A phenylalanine on a beta strand, with an arginine two places along, marks the binding site on the MSP domain of vesicle-associated protein 4-2 from Arabidopsis thaliana.

The target sequence is: RLKLDPSEKLYFPYEPGKQVRSAIKIKNTSKSHVAFKFQTTAPKSCFMRPPGAILAPGETIIATVFKFVEPPENNEKPMDQRSRVKFKIMSLKVKGPMDYVPELFDEQKDDVSKEQILRVIFL

The starting minibinder, 94 residues long, is: EEFQELTPEQMEMMEAVLDFLLSQYREFVGGAGATYSQVDFGNFGFLNRISPENLRRFRDRLRRFLEENRERLQFINNRFYYLMLEQADELLRQ

In silico complex, binder last:
Amino acid sequence: RLKLDPSEKLYFPYEPGKQVRSAIKIKNTSKSHVAFKFQTTAPKSCFMRPPGAILAPGETIIATVFKFVEPPENNEKPMDQRSRVKFKIMSLKVKGPMDYVPELFDEQKDDVSKEQILRVIFL
Amino acid sequence: EEFQELTPEQMEMMEAVLDFLLSQYREFVGGAGATYSQVDFGNFGFLNRISPENLRRFRDRLRRFLEENRERLQFINNRFYYLMLEQADELLRQ
Repeated sequence: RLKLDPSEKLYFPYEPGKQVRSAIKIKNTSKSHVAFKFQTTAPKSCFMRPPGAILAPGETIIATVFKFVEPPENNEKPMDQRSRVKFKIMSLKVKGPMDYVPELFDEQKDDVSKEQILRVIFL
Repeated sequence: EEFQELTPEQMEMMEAVLDFLLSQYREFVGGAGATYSQVDFGNFGFLNRISPENLRRFRDRLRRFLEENRERLQFINNRFYYLMLEQADELLRQ
């Protein structure tokens, strides 16, 4: 597993109609190289950069997460948009240094990869 | 079951938009060393830092980028980028 900061809740400013951003510090605390990738419940409006990478043992990166905040339409409640967006960081150990390709996750069984989930919270 | 990977089309378009915007920011505002973490695209404030001559060039390039990618943009929420074009047009009318 990777050390994530934040680990459970990812905070964004609430700014409807704007693109806002936050960050996740991702550290590989293992002795292996680790690949990670990003998934979300809102793929049309969320993006992480990088969307995946290989981390050497002990390596830390800061991933930037972008979110478009849909403006409410004619007094629609924004709560549904706020409470339902989640991010998942999937990770798996890899044999050594290599270039990241997303197909790395296609080559393994589910019990080899790990999943860490963060909820989106608007301030 | 709600989790999805971004499709290759979504990922490619998101990356293309961010790379386009960063490249324009580097050229017209912040220089070659600017990074996404240093650039505030969210309130369009960077547009006020572009000279009037270069703002027209940026606006024309943004319009072209959005037109060339009109179909691919449907894979992502794209309203923010069209609002950016509208704001650039408004500033040029002043």

All structures and binding outcomes here are computed predictions, and none comes from an experiment. Each candidate is made from and compared with the current lead, initially the starting design.

## Alanine at 36

Binder Y36 lies against target R49 and F66, hydrogen-bonds to R49 and has a backbone hydrogen bond with R21. What does Y to A at position 36 do?

The prediction hardly moves, and the lead stays. Alanine only grazes target R21, so the tyrosine's contacts appear dispensable.

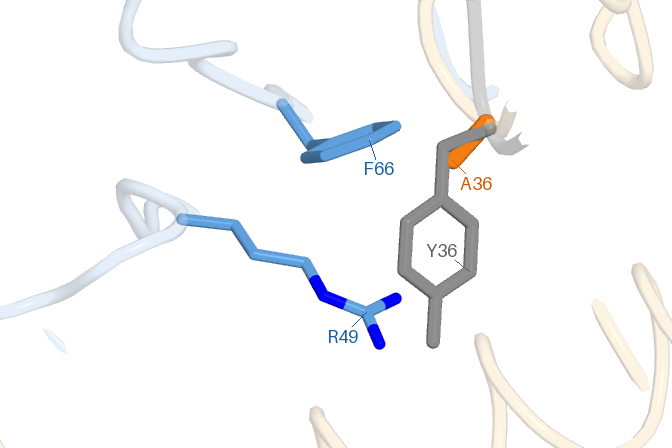
Y to A at position 36, with the old side chain gray, the new one orange, and target R49 and F66 blue. The close-ups each come from a single predicted structure, whose polar contacts are dashed; some don't hold up in repeat predictions, and the text doesn't count them.

## Glutamate at 4

Binder Q4 touches target P43 and shares a backbone-to-backbone hydrogen bond with T40. Does Q to E at position 4 matter?

The calculation rates the two about equally, and the mutation is not kept. Glutamate preserves the same contacts, probably because a bond between backbones asks little of the side chain.

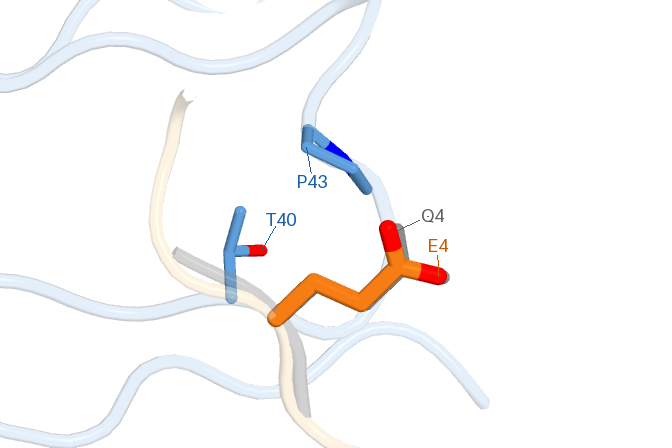
Q to E at position 4, beside target T40 and P43.

## Tyrosine at 4

What if that glutamine, next to target T40 and P43, becomes aromatic through Y replacing Q at position 4?

Predicted binding is again level, leaving the lead unchanged. Tyrosine makes the same contacts, though binder E5 slips off target Q39. The position seems to have room for a ring without rewarding one.

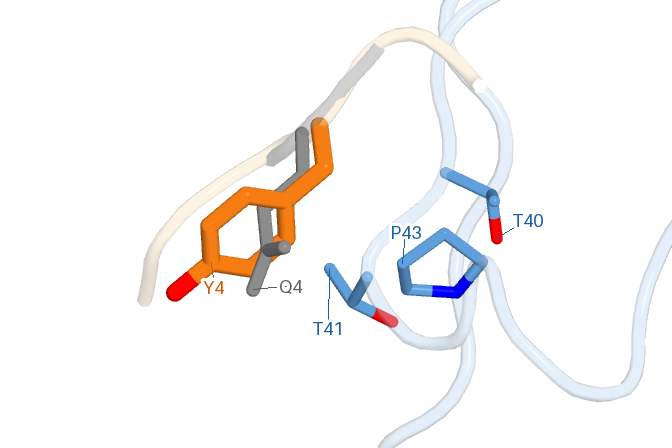
Q to Y at position 4, with target T40, T41 and P43.

## Phenylalanine at 36

Y to F at position 36 removes the hydroxyl from the binder ring that meets target R49 and F66. How does this candidate fare?

It is about as likely to bind, by the model, and is set aside. The hydrogen bond to target R49 goes, while the packing and the backbone bond with R21 remain. Binder G42 gains a backbone bond with target Q19, and binder N43 meets target K18. The hydroxyl may contribute little, or these gains may offset its loss.

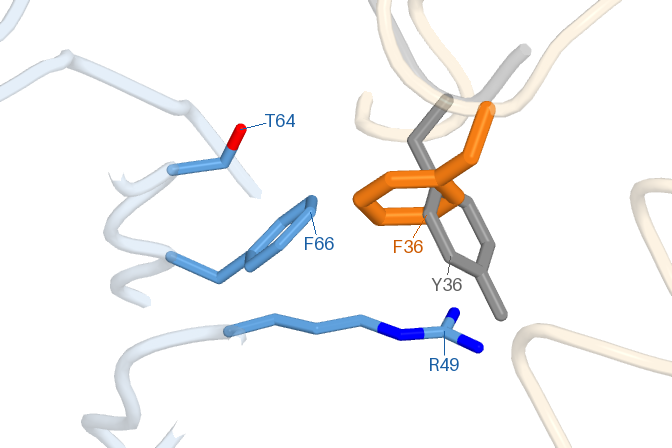
Y to F at position 36, near target R49, T64 and F66.

## Positions 5 and 76

Binder E5 rests on target K37 and Q39 and forms a salt bridge with K37, while binder I76 only brushes target K44. What follows from E to R at position 5 with I to L at position 76?

The candidate comes out far behind in the prediction and is dropped. The model cannot place it reliably, so its contacts are unknown. A long, positive arginine beside target K37 is a plausible cause, but the two mutations are not tested separately.

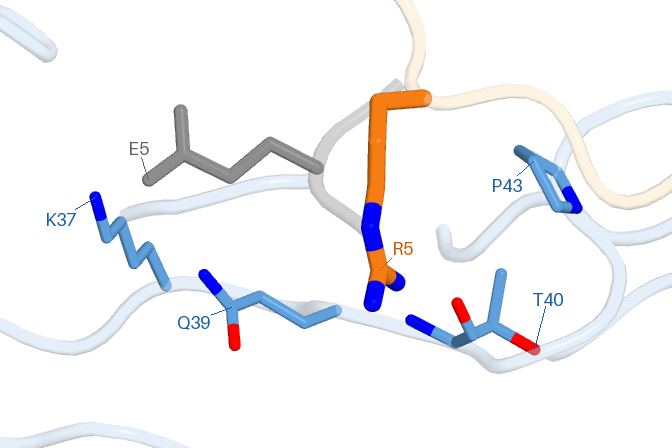
E to R at position 5, laid onto the earlier design's pose, with target K37, Q39, T40 and P43.

## Glutamate at 79

Binder R79, in the fourth helix, scarcely reaches target F68 and P71. What does reversing its charge, R to E at position 79, bring?

The modelled interaction is about as strong as before, and arginine stays. Glutamate just skims target F68, suggesting that charge matters little here in this design. Elsewhere, binder M11 meets target F47, and binder Y36 loses its backbone bond with target R21.

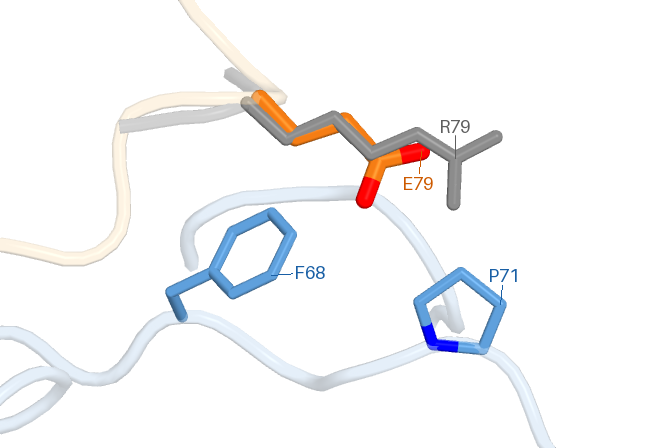
R to E at position 79, beside target F68 and P71.

## Positions 4 and 36

Binder Q4 contacts target T40 and P43, and binder Y36 contacts target R21, R49 and F66. How does Q to L at position 4 combine with Y to Q at position 36?

The calculation shows no real preference, so neither is retained. Leucine keeps the old contacts. Binder Q36 keeps the hydrogen bonds but lacks the ring's packing, and binder E1 gains a salt bridge with target K86. Both mutated positions look permissive.

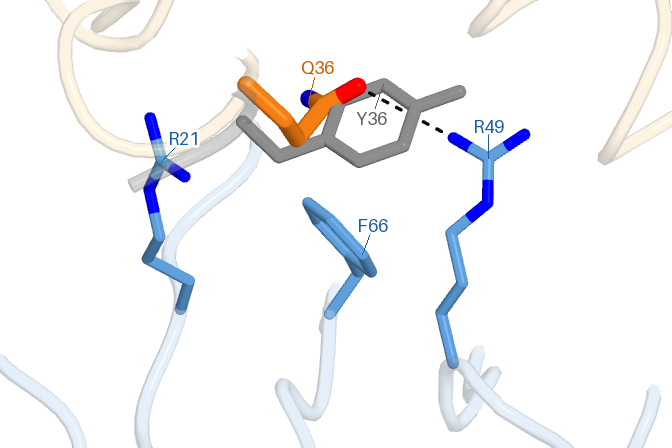
Y to Q at position 36, with target R21, R49 and F66.

## Tyrosine at 5

Binder E5 pairs with target K37 and touches Q39. What happens with E to Y at position 5 alone?

The mutation is predicted to impair binding severely and is discarded. No dependable bound arrangement emerges. Either the missing salt bridge or the bulk of the ring could be responsible.

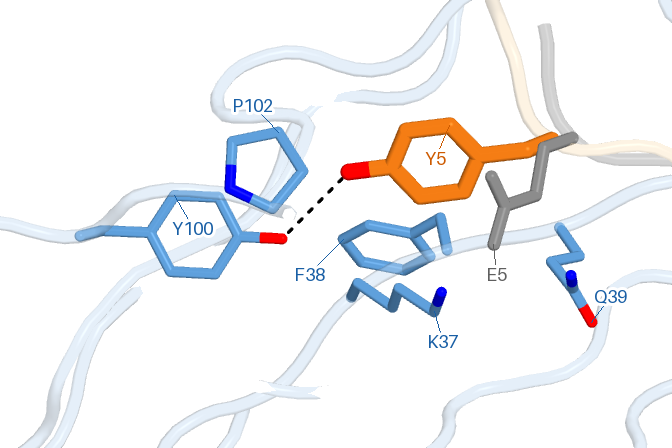
E to Y at position 5, with target K37, F38, Q39, Y100 and P102.

## Serine at 5

E to S at position 5 also removes the acid facing target K37 and Q39, this time leaving a small side chain. What is the result?

Predicted binding holds steady, and the lead is unchanged. Serine hydrogen-bonds to target Q39. The salt bridge thus seems replaceable, which points to bulk as the trouble with tyrosine, and perhaps bulk or charge with arginine.

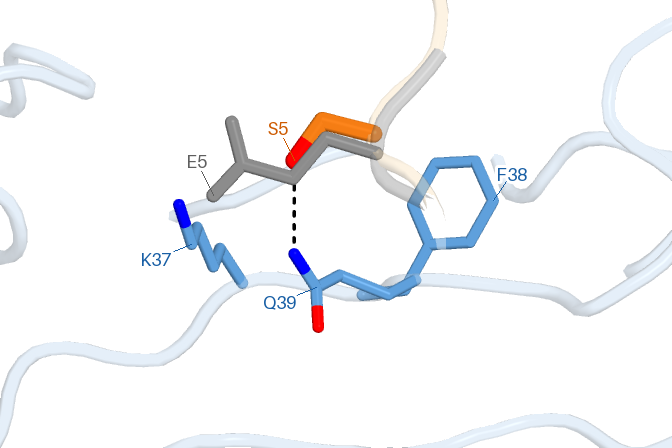
E to S at position 5, beside target K37, F38 and Q39.

## Isoleucine at 14

Binder M14, in the first helix, leans on target F47. How does M to I at position 14 compare?

The modelled interaction gets stronger, and this candidate becomes the current lead. Isoleucine still meets target F47, and its stiffer, branched side chain may fit the ring with less loss of freedom. Binder G42 gains a backbone bond with target Q19, while binder E5, L6 and E15 lose packing against target Q39, F38 and F47, respectively.

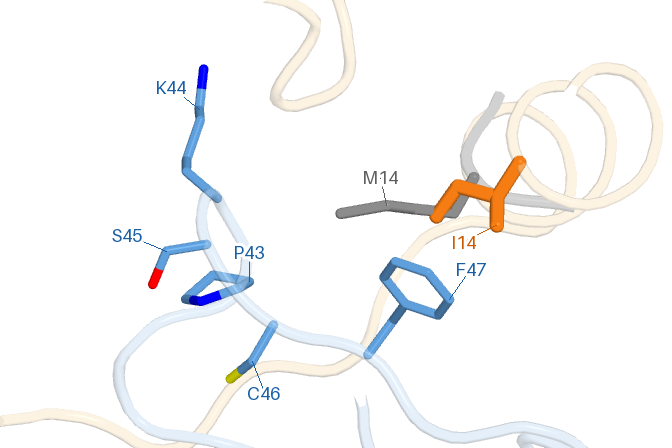
M to I at position 14, with target residues P43 through F47.

## Histidine at 4, aspartate at 36

In the current lead, binder Q4 meets target T40 and P43, and binder Y36 meets target R21 and R49. What comes of Q to H at position 4 plus Y to D at position 36?

The pair draws level in the prediction and is not adopted. Histidine keeps glutamine's contacts. Aspartate keeps the backbone bond with target R21 and trades packing on R49 for a salt bridge, so a new charge pair apparently need not bring a net gain.

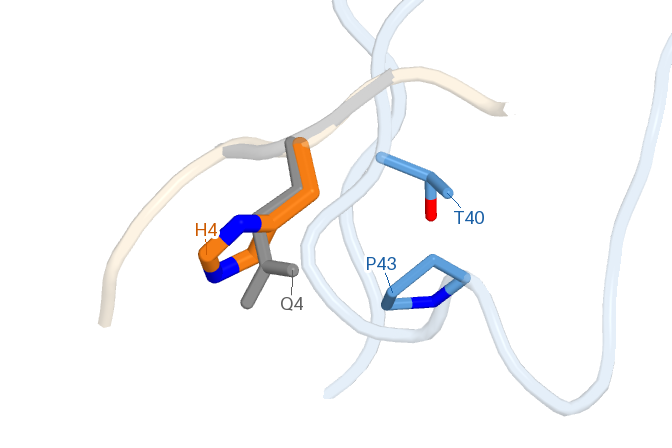
Q to H at position 4, beside target T40 and P43.

## Positions 43 and 75

Binder N43 touches target K18, while binder F75, in the third helix, has no lasting target contact. What do N to S at position 43 and F to L at position 75 do?

Together they are favored by the calculation, and both enter the current lead. Serine barely reaches target K18, and leucine barely reaches target K44. Binder Y36 gains a hydrogen bond to target Q19 as binder G42 loses its own, and binder S37 gains a backbone bond with target R21. These contacts do not clearly explain the gain, and neither mutation can be credited alone.

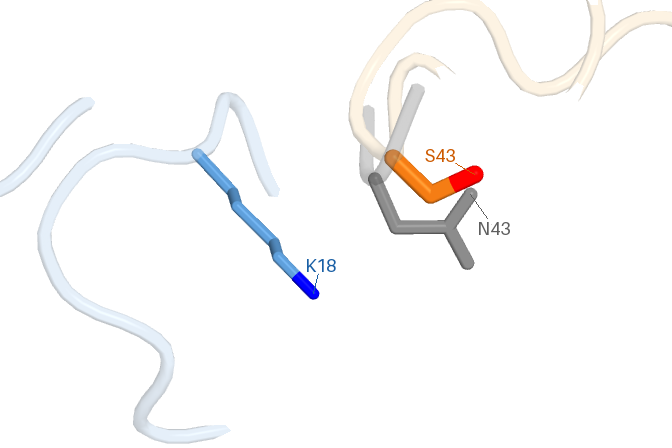
N to S at position 43, next to target K18.

## Glutamate at 37

Binder S37, in a loop, engages the target through a backbone hydrogen bond with R21. What is the effect of S to E at position 37?

It is predicted to improve binding greatly and is carried forward. Glutamate keeps that bond, forms a salt bridge with target R49 and lies against T64 and F66. Its length probably lets the carboxylate reach the arginine while its methylene groups cover the neighboring surface. Binder G42 regains its bond with target Q19 and binder F44 meets target K18, although binder Y36 loses its bond with target R21.

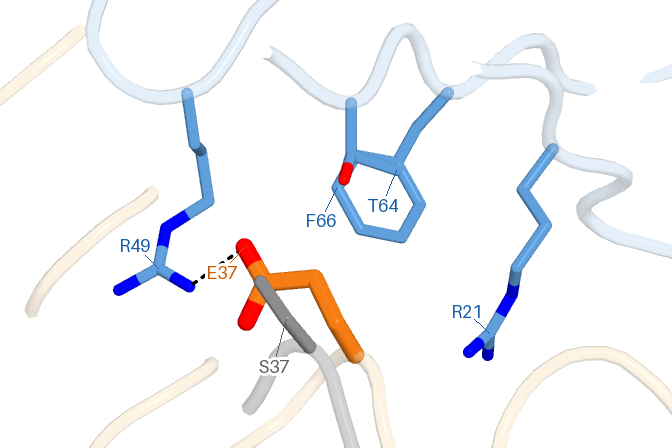
S to E at position 37, among target R21, R49, T64 and F66.

## Arginine at 18

Binder L18 sits against target F47 and R49. How does the model treat L to R at position 18?

The candidate is less likely to bind, by the model, so leucine stays. Arginine loses contact with target F47 and lies close to the positive R49. Lost hydrophobic packing and charge repulsion probably both contribute.

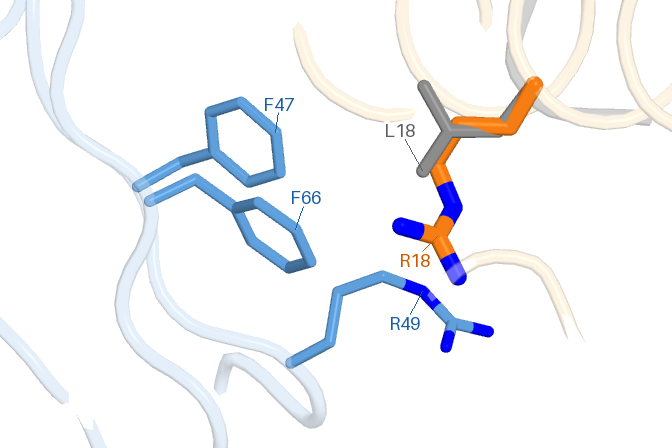
L to R at position 18, with target F47, R49 and F66.

## Positions 11 and 14

Binder M11 touches target P51, and binder I14 touches target F47. What about M to F at position 11 with I to V at position 14?

The modelled interaction gets weaker, and neither mutation is kept. Both new residues retain those partners, but binder L6 leaves target P43 and binder Q74 loses a backbone bond with target K44, while binder E5 regains target Q39. A larger residue beside a smaller one may reseat the helix, though their shares cannot be separated.

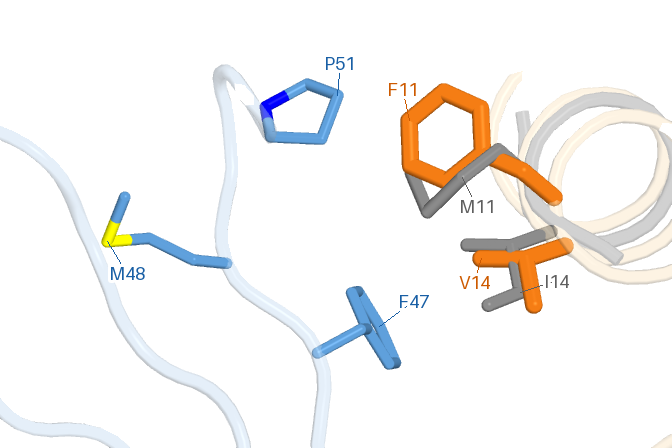
M to F at position 11 and I to V at position 14, with target F47, M48 and P51.

## Positions 4 and 18

Binder Q4 contacts target T40 and P43, and binder L18 contacts target F47 and R49. Where do Q to E at position 4 and L to P at position 18 leave the design?

The combination is strongly disfavored by the calculation and is dropped. Proline still touches target F47 and R49, but binder E4 keeps only target P43, losing the backbone bond. Binder E1, E5 and F44 also lose contacts, while binder L6, E15 and D19 gain some. Glutamate at 4 is neutral on its own in the starting design, so suspicion falls on proline, which lacks the amide hydrogen that a helix needs.

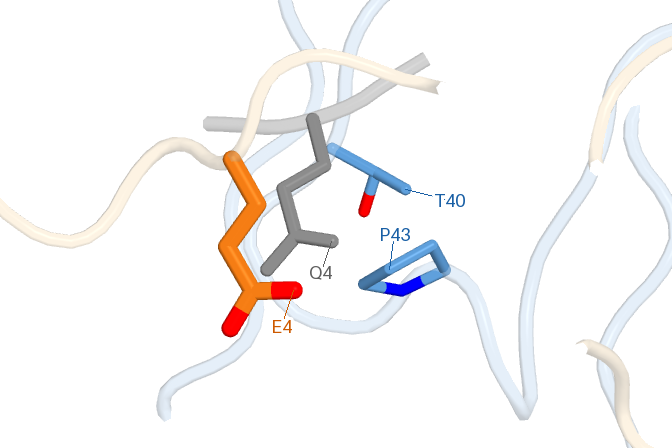
Q to E at position 4, near target T40 and P43.

## Methionine at 80

Binder F80, in the fourth helix, nestles against target K18, Q19 and F68. What does F to M at position 80 change?

This candidate comes out behind in the prediction, and phenylalanine remains. Methionine reaches target Q19 and F68 but not K18, which also loses contact with binder F44. The broad, rigid ring probably fills this patch better than a flexible chain.

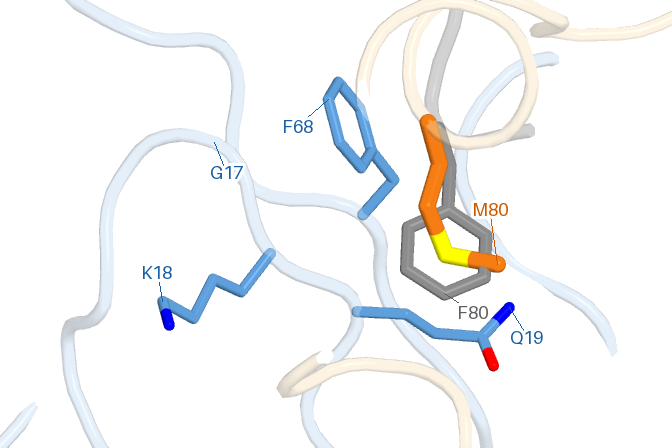
F to M at position 80, with target G17, K18, Q19 and F68.

## What the predictions favor

The best design overall carries M to I at position 14, S to E at position 37, N to S at position 43 and F to L at position 75. It is far ahead of the start in predicted binding, with a confidently modelled interface.

Its sequence is: EEFQELTPEQMEMIEAVLDFLLSQYREFVGGAGATYEQVDFGSFGFLNRISPENLRRFRDRLRRFLEENRERLQLINNRFYYLMLEQADELLRQ

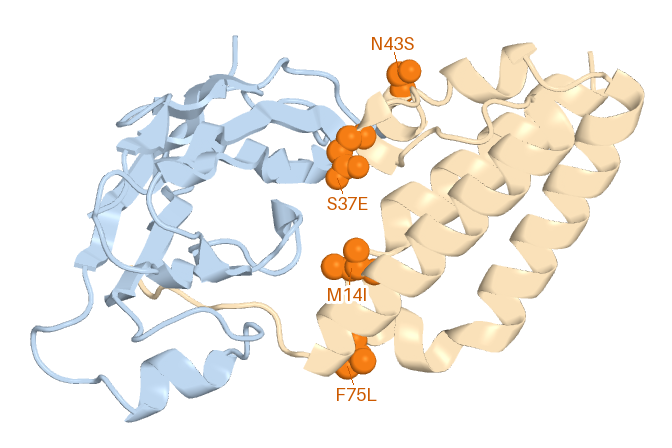
The final complex, with the target pale blue, the binder pale orange and side chains that differ from the start as orange spheres.

The predictions favor an intact helix presenting hydrophobic side chains to target F47, with isoleucine at binder position 14 and leucine at 18. They especially favor glutamate at binder position 37, reaching target R49, T64 and F66, and prefer phenylalanine to methionine at binder position 80, against target K18, Q19 and F68. Binder S43 and L75 are supported only as a pair. Binder F3 sits among target Q39 to T41, K86 to K88 and I117, but its importance is untested.

Binder positions 4 and 36 accept varied side chains, 79 accepts either charge, and 5 accepts glutamate or serine. The calculations argue against tyrosine, and possibly arginine, at position 5, against combining phenylalanine at 11 with valine at 14, and against a positive charge or, most likely, a proline at 18.